# Fitting a minibinder to the strand edge of a thioredoxin family protein

An exposed β-strand edge poses a mixed chemical problem. Its backbone offers hydrogen bonds, but a partner must also accommodate the greasy side chains, charges and loops around it, and make up for the water it displaces. The target here, a thioredoxin family protein from Microbacteriaceae, presents such a site to a 79-residue minibinder.

Target sequence: MKIEVLHIDDCPNWEAAGVRVKEALAELGDVSTVVDFRLLSTPDEAARTPFAGSPTISVDGEDLFPSEGRTSDLACRIYFTPDGLAGLPTVQQLIEAIEHHEH

Starting binder: GKLYLRTKVIKREDGKETPVTFDIPLDEKGQIFKVRFGGMKFDAELENLLLKALNEALESGKTVIETDNIRIDVEKEVN

Here is the predicted structure of the unmutated complex.
């Protein structure tokens, strides 16, 4: 399993996304999956990924939170969470999404 | 019509105002939005104010948040 945090320079939260993904992996008992950060600097780079705004979290090349928002535009992402609109998914959302992807 | 949050951000620096307007659609089953700031840096302070304004407008239909150098107006609309 390969996890990437896709991000751009103009948007916050990419480091925090990595921290939350690692917390979710730890809760699932996964200590071996590496989380990579991928900086996208051009629309062409974004177009070759499942990018849907920064940060996007991909697992094996697929957006962990699938949407109709895939874009080559270099933009920031806002997530719906149980606590309202936020710049990141919750750790619990990440646990559930990763667990669902694996199974 | 489709529901969305119409958002206007005004940043004031050195006596100049920089407006940015964008819409966030509400009809995508709640997972993902994108916000583009046209080359303007979107720092943590601006994000915190924007998220607060967006969440208040989701509940109440309209909000205005204003600091010394940032004004955010959000209105829930149908197009």
């Amino acid at each position: 399993m390969k996890i990437e945090v896709l991000h751009i320079d103009d948007c916050p939260n990419w480091e925090a996304a990595g921290v939350r993904v690692k917390e979710a992996l730890a809760e699932l008992g996964d200590v071996s999956t590496v989380v990579d950060f991928r900086l996208l600097s051009t629309p062409d780079e974004a177009a070759r990924t499942p990018f849907a705004g920064s940060p996007t979290i991909s697992v094996d090349g697929e957006d962990l939170f699938p949407s109709e928002g895939r874009t080559s535009d270099l933009a920031c992402r806002i997530y719906f969470t149980p606590d309202g609109l936020a710049g990141l998914p919750t750790v619990q959302q990440l646990i559930e999404a990763i667990e669902h992807h694996e199974h | 019509g489709k529901l969305y949050l119409r958002t206007k951000v005004i940043k004031r620096e050195d006596g100049k105002e920089t407006p940015v307007t964008f819409d966030i659609p509400l009809d995508e089953k709640g997972q993902i939005f994108k916000v583009r700031f046209g080359g303007m840096k979107f720092d943590a302070e601006l994000e915190n104010l924007l998220l607060k304004a967006l969440n208040e407008a989701l509940e109440s239909g309209k909000t205005v948040i204003e600091t010394d150098n940032i004004r955010i107006d959000v209105e829930k609309e149908v197009n």

All structures and binding effects described here are computed, with none measured in the lab.

In the starting model, the binder's third strand pairs with the target's Cys76 and Ile78, while its first helix lies across the target's Leu85. Each mutant is made from, and compared with, the best design so far, called the incumbent.

## The helix face and the pairing strand

In the L51T mutant, the predicted interaction with the target is greatly weakened. The binder's helical Leu51 nestles against the target's Ile78, Leu85 and Ala86, and a shorter, more polar threonine probably covers this greasy patch poorly. The mutant cannot be placed reliably on the target, so its contacts are unknown.

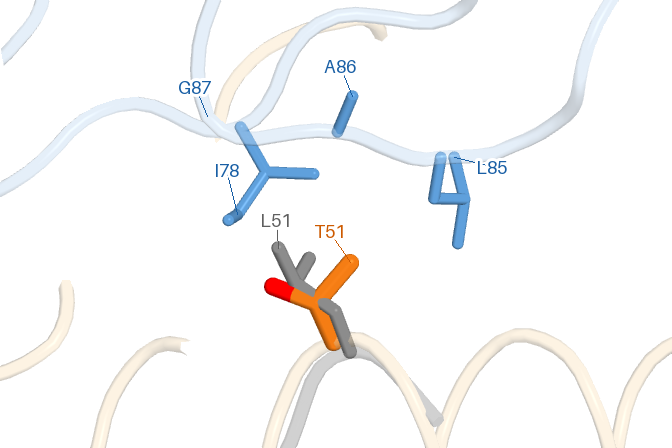
L51T beside target Ile78, Leu85 and Ala86, with the old side chain gray, the new one orange and target residues blue. Throughout, dashed lines are the polar contacts of just the one model drawn; the description keeps to bonds found in a majority of the models.

Predicted affinity increases following I32T and F33A, and this mutant becomes the incumbent. On the pairing strand, Ile32 rests against the target's Phe65, Ser67 and Arg77, whereas Thr32 hydrogen-bonds to Arg77 and touches Tyr79. Ala33 keeps the backbone bond to target Ile78 but gives up the ring's hydrophobic contacts, while binder Ile24 now reaches target Phe80. Smaller side chains may let the strand settle better, though neither mutation can be credited alone.

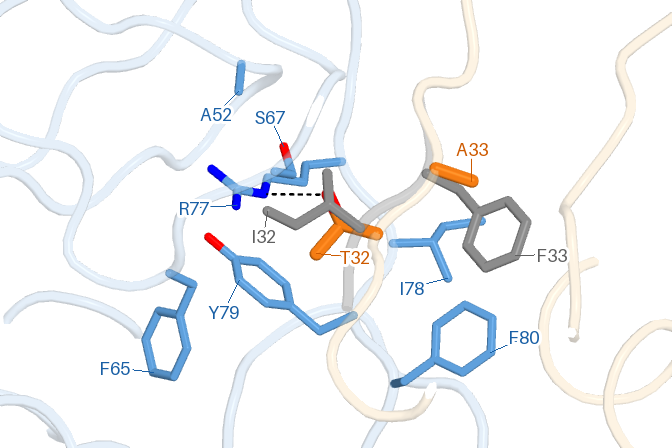
I32T and F33A among target Phe65, Ser67, Arg77, Ile78, Tyr79 and Phe80.

The computed outcome of N55H is a large loss of binding. At this helix position, both asparagine and histidine touch the target's Leu85 and hydrogen-bond to its backbone. The contacts do not explain the loss, although the bulkier ring may fit awkwardly.

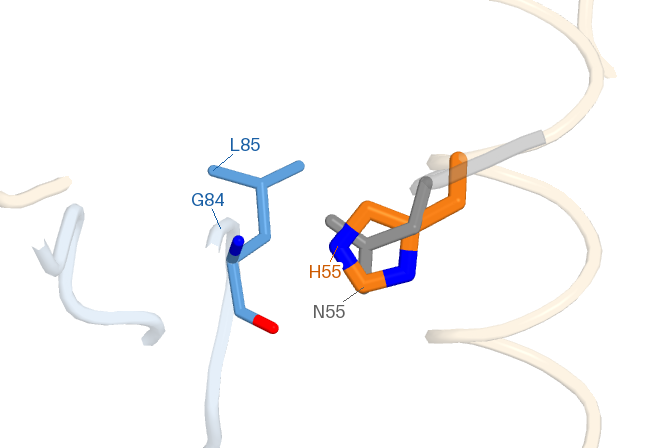
N55H next to target Gly84 and Leu85.

With L26I and K34R, the binder is predicted to be on par with the incumbent, which stays. Loop residue 26 touches target Phe80 either way. On the strand, Arg34 keeps lysine's contacts with target Ala52, Gly69 and Thr71 and adds a hydrogen bond to the Gly69 backbone, without evident benefit.

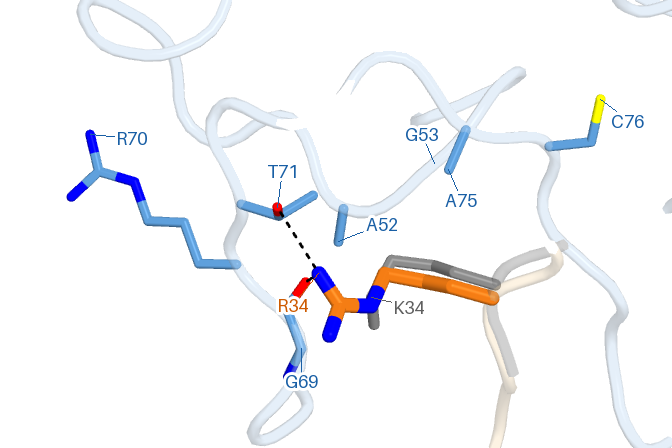
K34R near target Ala52, Gly69 and Thr71.

In the K34T mutant, the modelled interaction is strengthened, and the mutation is carried forward. Threonine gives up contact with target Thr71 but hydrogen-bonds to the backbones of Ala52 and Gly69, and binder Phe37 gains contact with target Cys76. A short, strand-friendly side chain plausibly makes these bonds with less loss of freedom than lysine or arginine would suffer.

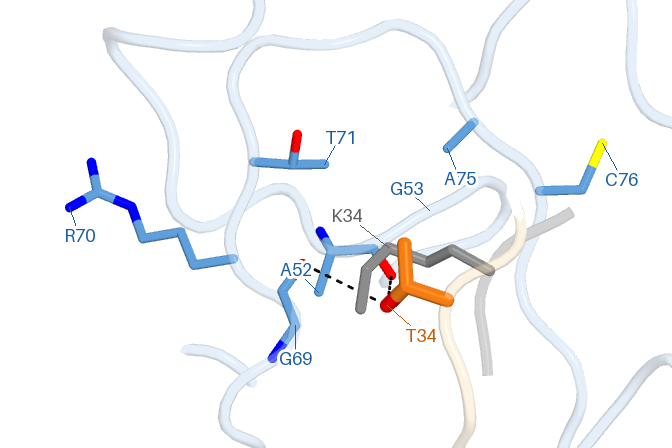
K34T with target Ala52, Gly69, Thr71 and Cys76.

## The loops and the rim

Predicted affinity is maintained following Q31P, so the incumbent stands. In the loop before the pairing strand, proline preserves glutamine's contact with target Phe65 and its backbone bond to Phe80. Proline has no amide hydrogen, which implies that the binder supplies the carbonyl. Binder Phe42 loses contact with target Cys76 at no apparent cost.

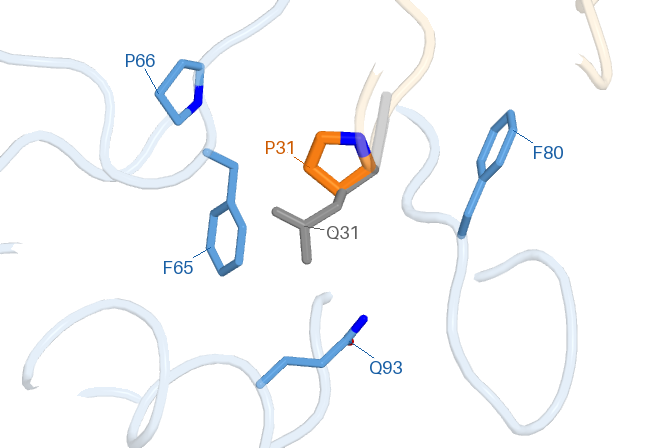
Q31P near target Phe65, Pro66, Phe80 and Gln93.

The outcome of L5Y is a steep drop in predicted binding. Leu5, on the binder's first strand, only grazes target Leu85, and tyrosine finds no lasting contact. Elsewhere, binder Phe42 loses its backbone bond to target Asp10, so the larger ring may act indirectly by disturbing the binder's own core.

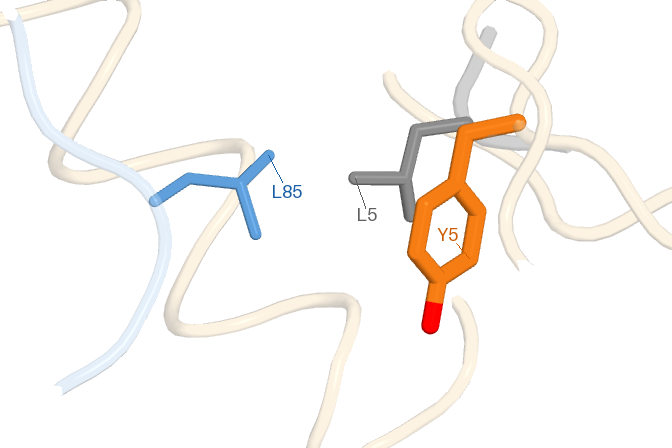
L5Y and target Leu85.

G30E with K62E is predicted to make a better binder, and both mutations join the incumbent. Gly30 in the loop just brushes target Phe80, while Glu30 lies against target Ser67, close to the like-charged Glu68. Position 62, on the fourth strand, has no stable target contact before or after. Added loop contact or the shift in overall charge could help, but the contacts give no clear explanation.

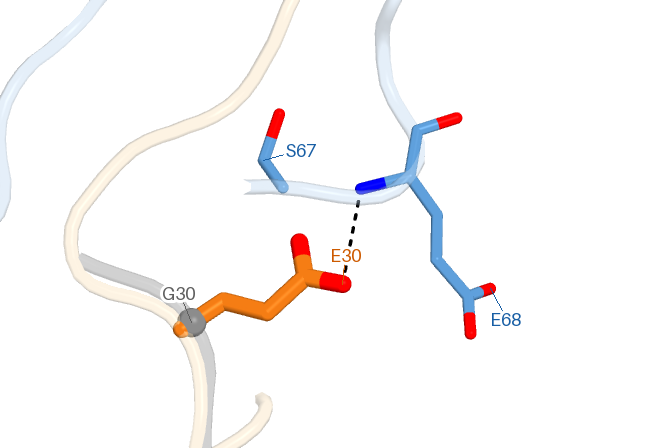
G30E beside target Ser67 and Glu68.

In the mutant combining Q31P and K41R, the computed interaction is preserved, and neither mutation is kept. Pro31 adds contact with target Pro66, as binder Glu30 meets target Glu68 and binder Thr32 leaves target Phe65. In another loop, Lys41 simply touches target Asp10, whereas arginine also forms a salt bridge with it and bonds to the Asp9 backbone. Such polar links may barely repay the cost of shedding water.

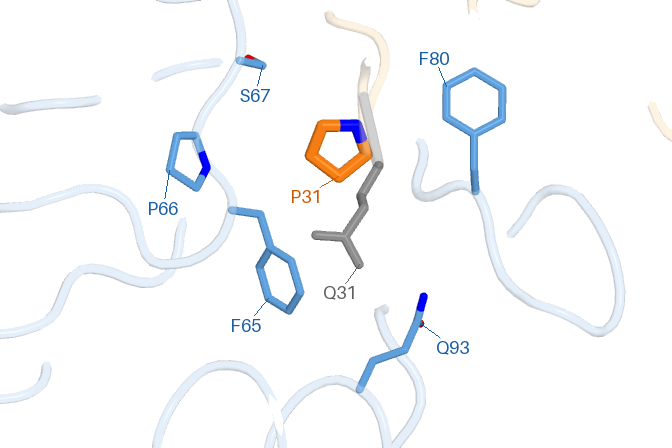
Q31P with target Phe65, Pro66, Ser67 and Phe80.

Expected affinity holds level following K8R and Q31P, leaving the incumbent in place. Neither lysine nor arginine at position 8, on the first strand, engages the target steadily. Pro31 again reaches target Pro66, with the same shifts at binder Glu30 and Thr32, and binder Thr34 loses some contact with target Gly69.

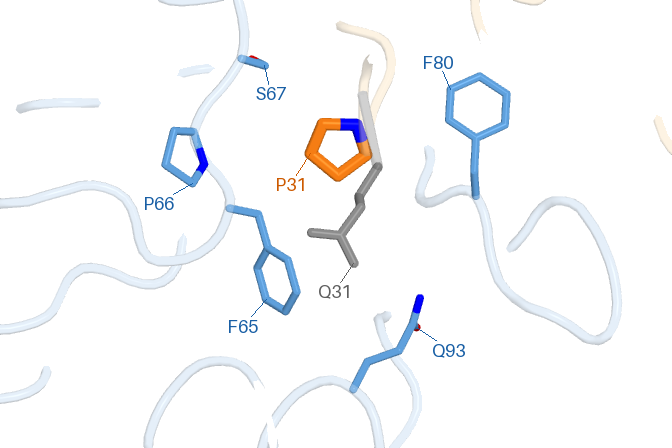
Q31P amid target Phe65, Pro66, Phe80 and Gln93.

## Side chains along the strand and helix

The modelled outcome of A33Y with R36K is no real change in binding, and the pair is dropped. Tyr33, like alanine, bonds to the backbone of target Ile78 and touches Phe80. In the following loop, Lys36 touches target Thr71 but lacks arginine's hydrogen bond to it and its salt bridge with Asp73. Binder Ala44 gains target Pro12, while binder Lys41 and Phe42 let go of target Asp10. These effects may be small or may cancel.

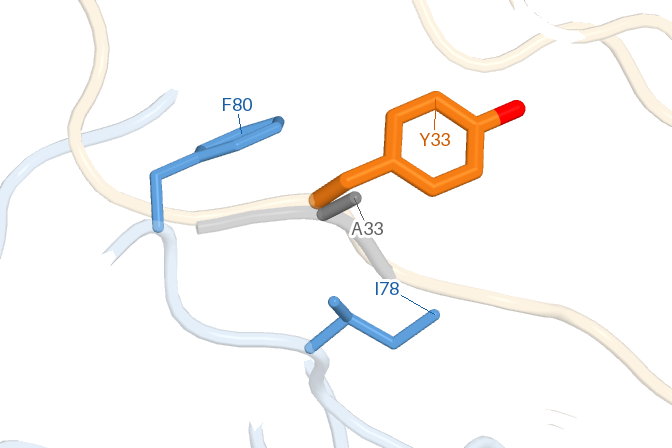
A33Y beside target Ile78 and Phe80.

With K52R, the binder is expected to match the incumbent, which is retained. Neither side chain at this helix position makes a persistent target contact, and the charge is conserved.

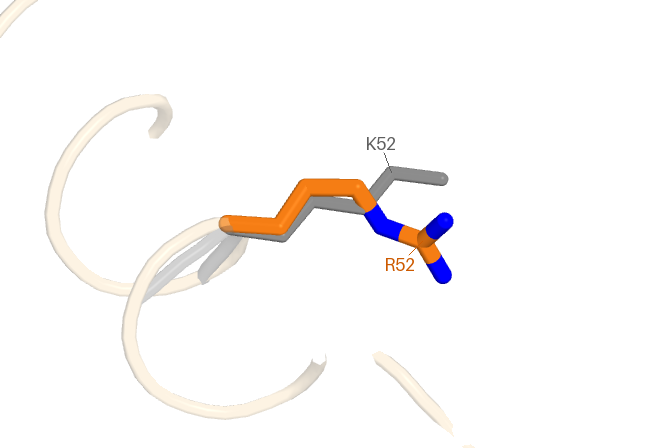
K52R, with no target residue close enough to draw.

In the mutant carrying Q31F and N55Q, the predicted interaction is weakened. Phe31 keeps the backbone bond to target Phe80 but loses contact with Phe65. Gln55 still bonds to the backbone of target Leu85 but no longer sits snugly against that residue. Poorer packing at either site could be responsible.

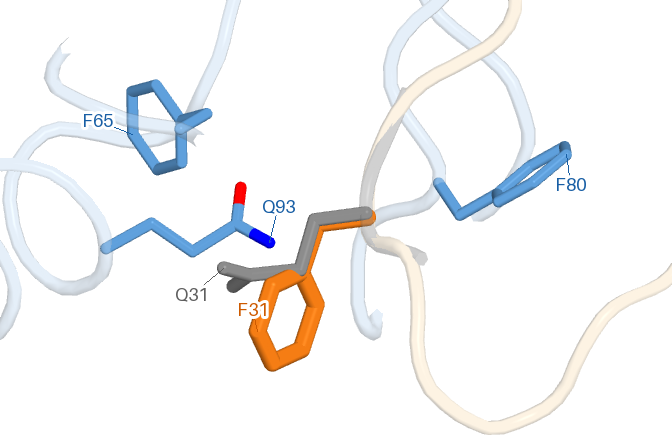
Q31F near target Phe65, Phe80 and Gln93.

Computed affinity is maintained following Q31P alone on the present incumbent, and glutamine stays. Proline keeps the bond to target Phe80 and adds Pro66, while binder Glu30 gains target Glu68 and binder Thr32 loses target Phe65. This looks like an even trade.

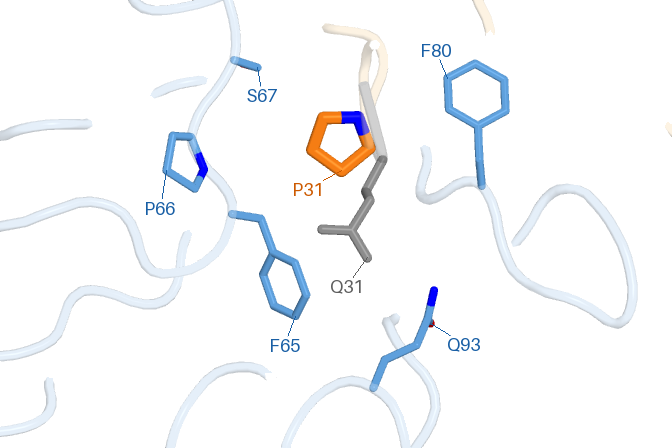
Q31P alongside target Phe65, Pro66, Ser67 and Phe80.

The predicted outcome of A33F with T34L is a large loss of binding. Phe33 keeps its backbone bond but swaps target Phe80 for Leu85. Leu34 touches target Ala52, Thr71 and Ala75, yet cannot make threonine's side-chain hydrogen bonds. Binder Ile24, Gln31 and Phe37 also lose contacts. The missing hydroxyl is a plausible cause, though the ring may contribute.

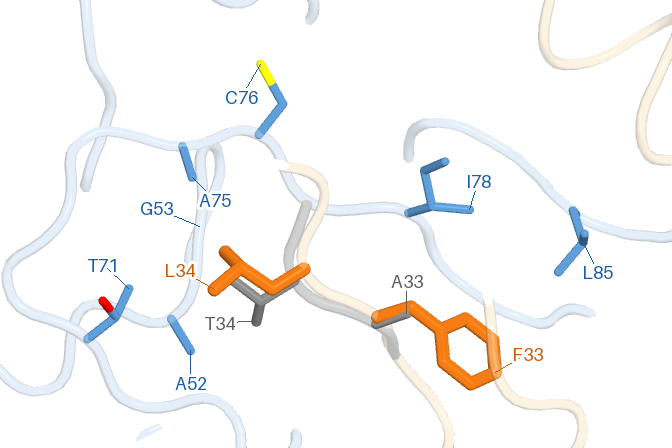
T34L and A33F among target Ala52, Thr71, Ala75, Ile78 and Leu85.

E47L with L54K is predicted to make a far poorer binder. In the helix, Glu47 touches target Pro12 and hydrogen-bonds to Asn13, whereas Leu47 meets the target's Ile78, Leu85 and Ala86. Lys54 loses leucine's hold on target Leu85. The binder also leaves target Asp10 and makes new contacts with Ile78 and Phe80, suggesting that moving the helix's greasy surface shifts the whole pose.

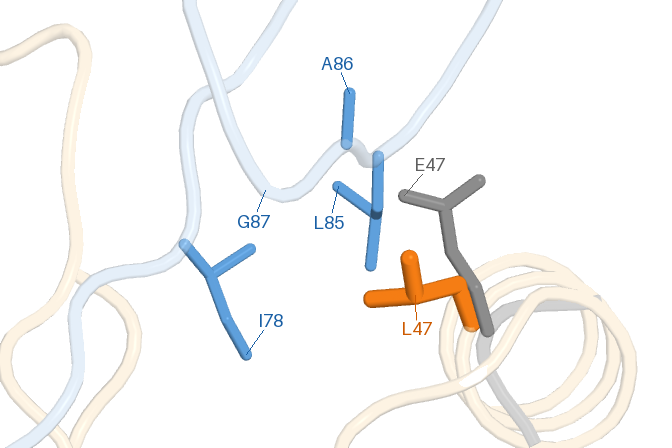
E47L near target Ile78, Leu85 and Ala86, with the old binder overlaid on the new pose.

## The whole interface

The best design carries G30E, I32T, F33A, K34T and K62E. It is predicted to bind far better than the start, with a confidently modelled interface.

Final binder: GKLYLRTKVIKREDGKETPVTFDIPLDEKEQTATVRFGGMKFDAELENLLLKALNEALESGETVIETDNIRIDVEKEVN

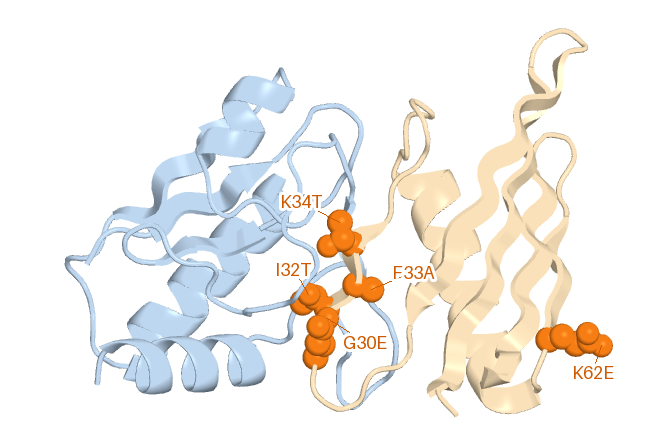
The final complex, with the target pale blue, the binder pale orange and side chains that differ from the start as orange spheres.

The predictions favor a binder whose backbone at positions 31, 33 and 35 pairs with the target's Phe80, Ile78 and Cys76. Along that stretch they prefer compact side chains: threonine at 34 to bond with the target's loop backbones, and Thr32 with Ala33, supported as a pair. Glutamates at 30 and 62 are likewise favored as a pair. Proline at 31 and the lysine and arginine swaps appear tolerated but bring no evident gain.

On the helix, the favored design surrounds target Leu85 with leucines at 51, 54 and 58, bonds to its backbone through Asn55, and offers Glu47 to target Asn13. The predictions argue against threonine at binder position 51, histidine at 55 and tyrosine at 5, and against the combinations Q31F with N55Q, A33F with T34L, and E47L with L54K. Overall, they favor hydrophobic cover over the target's leucine and short hydrogen-bonding side chains where its loop backbone lies open.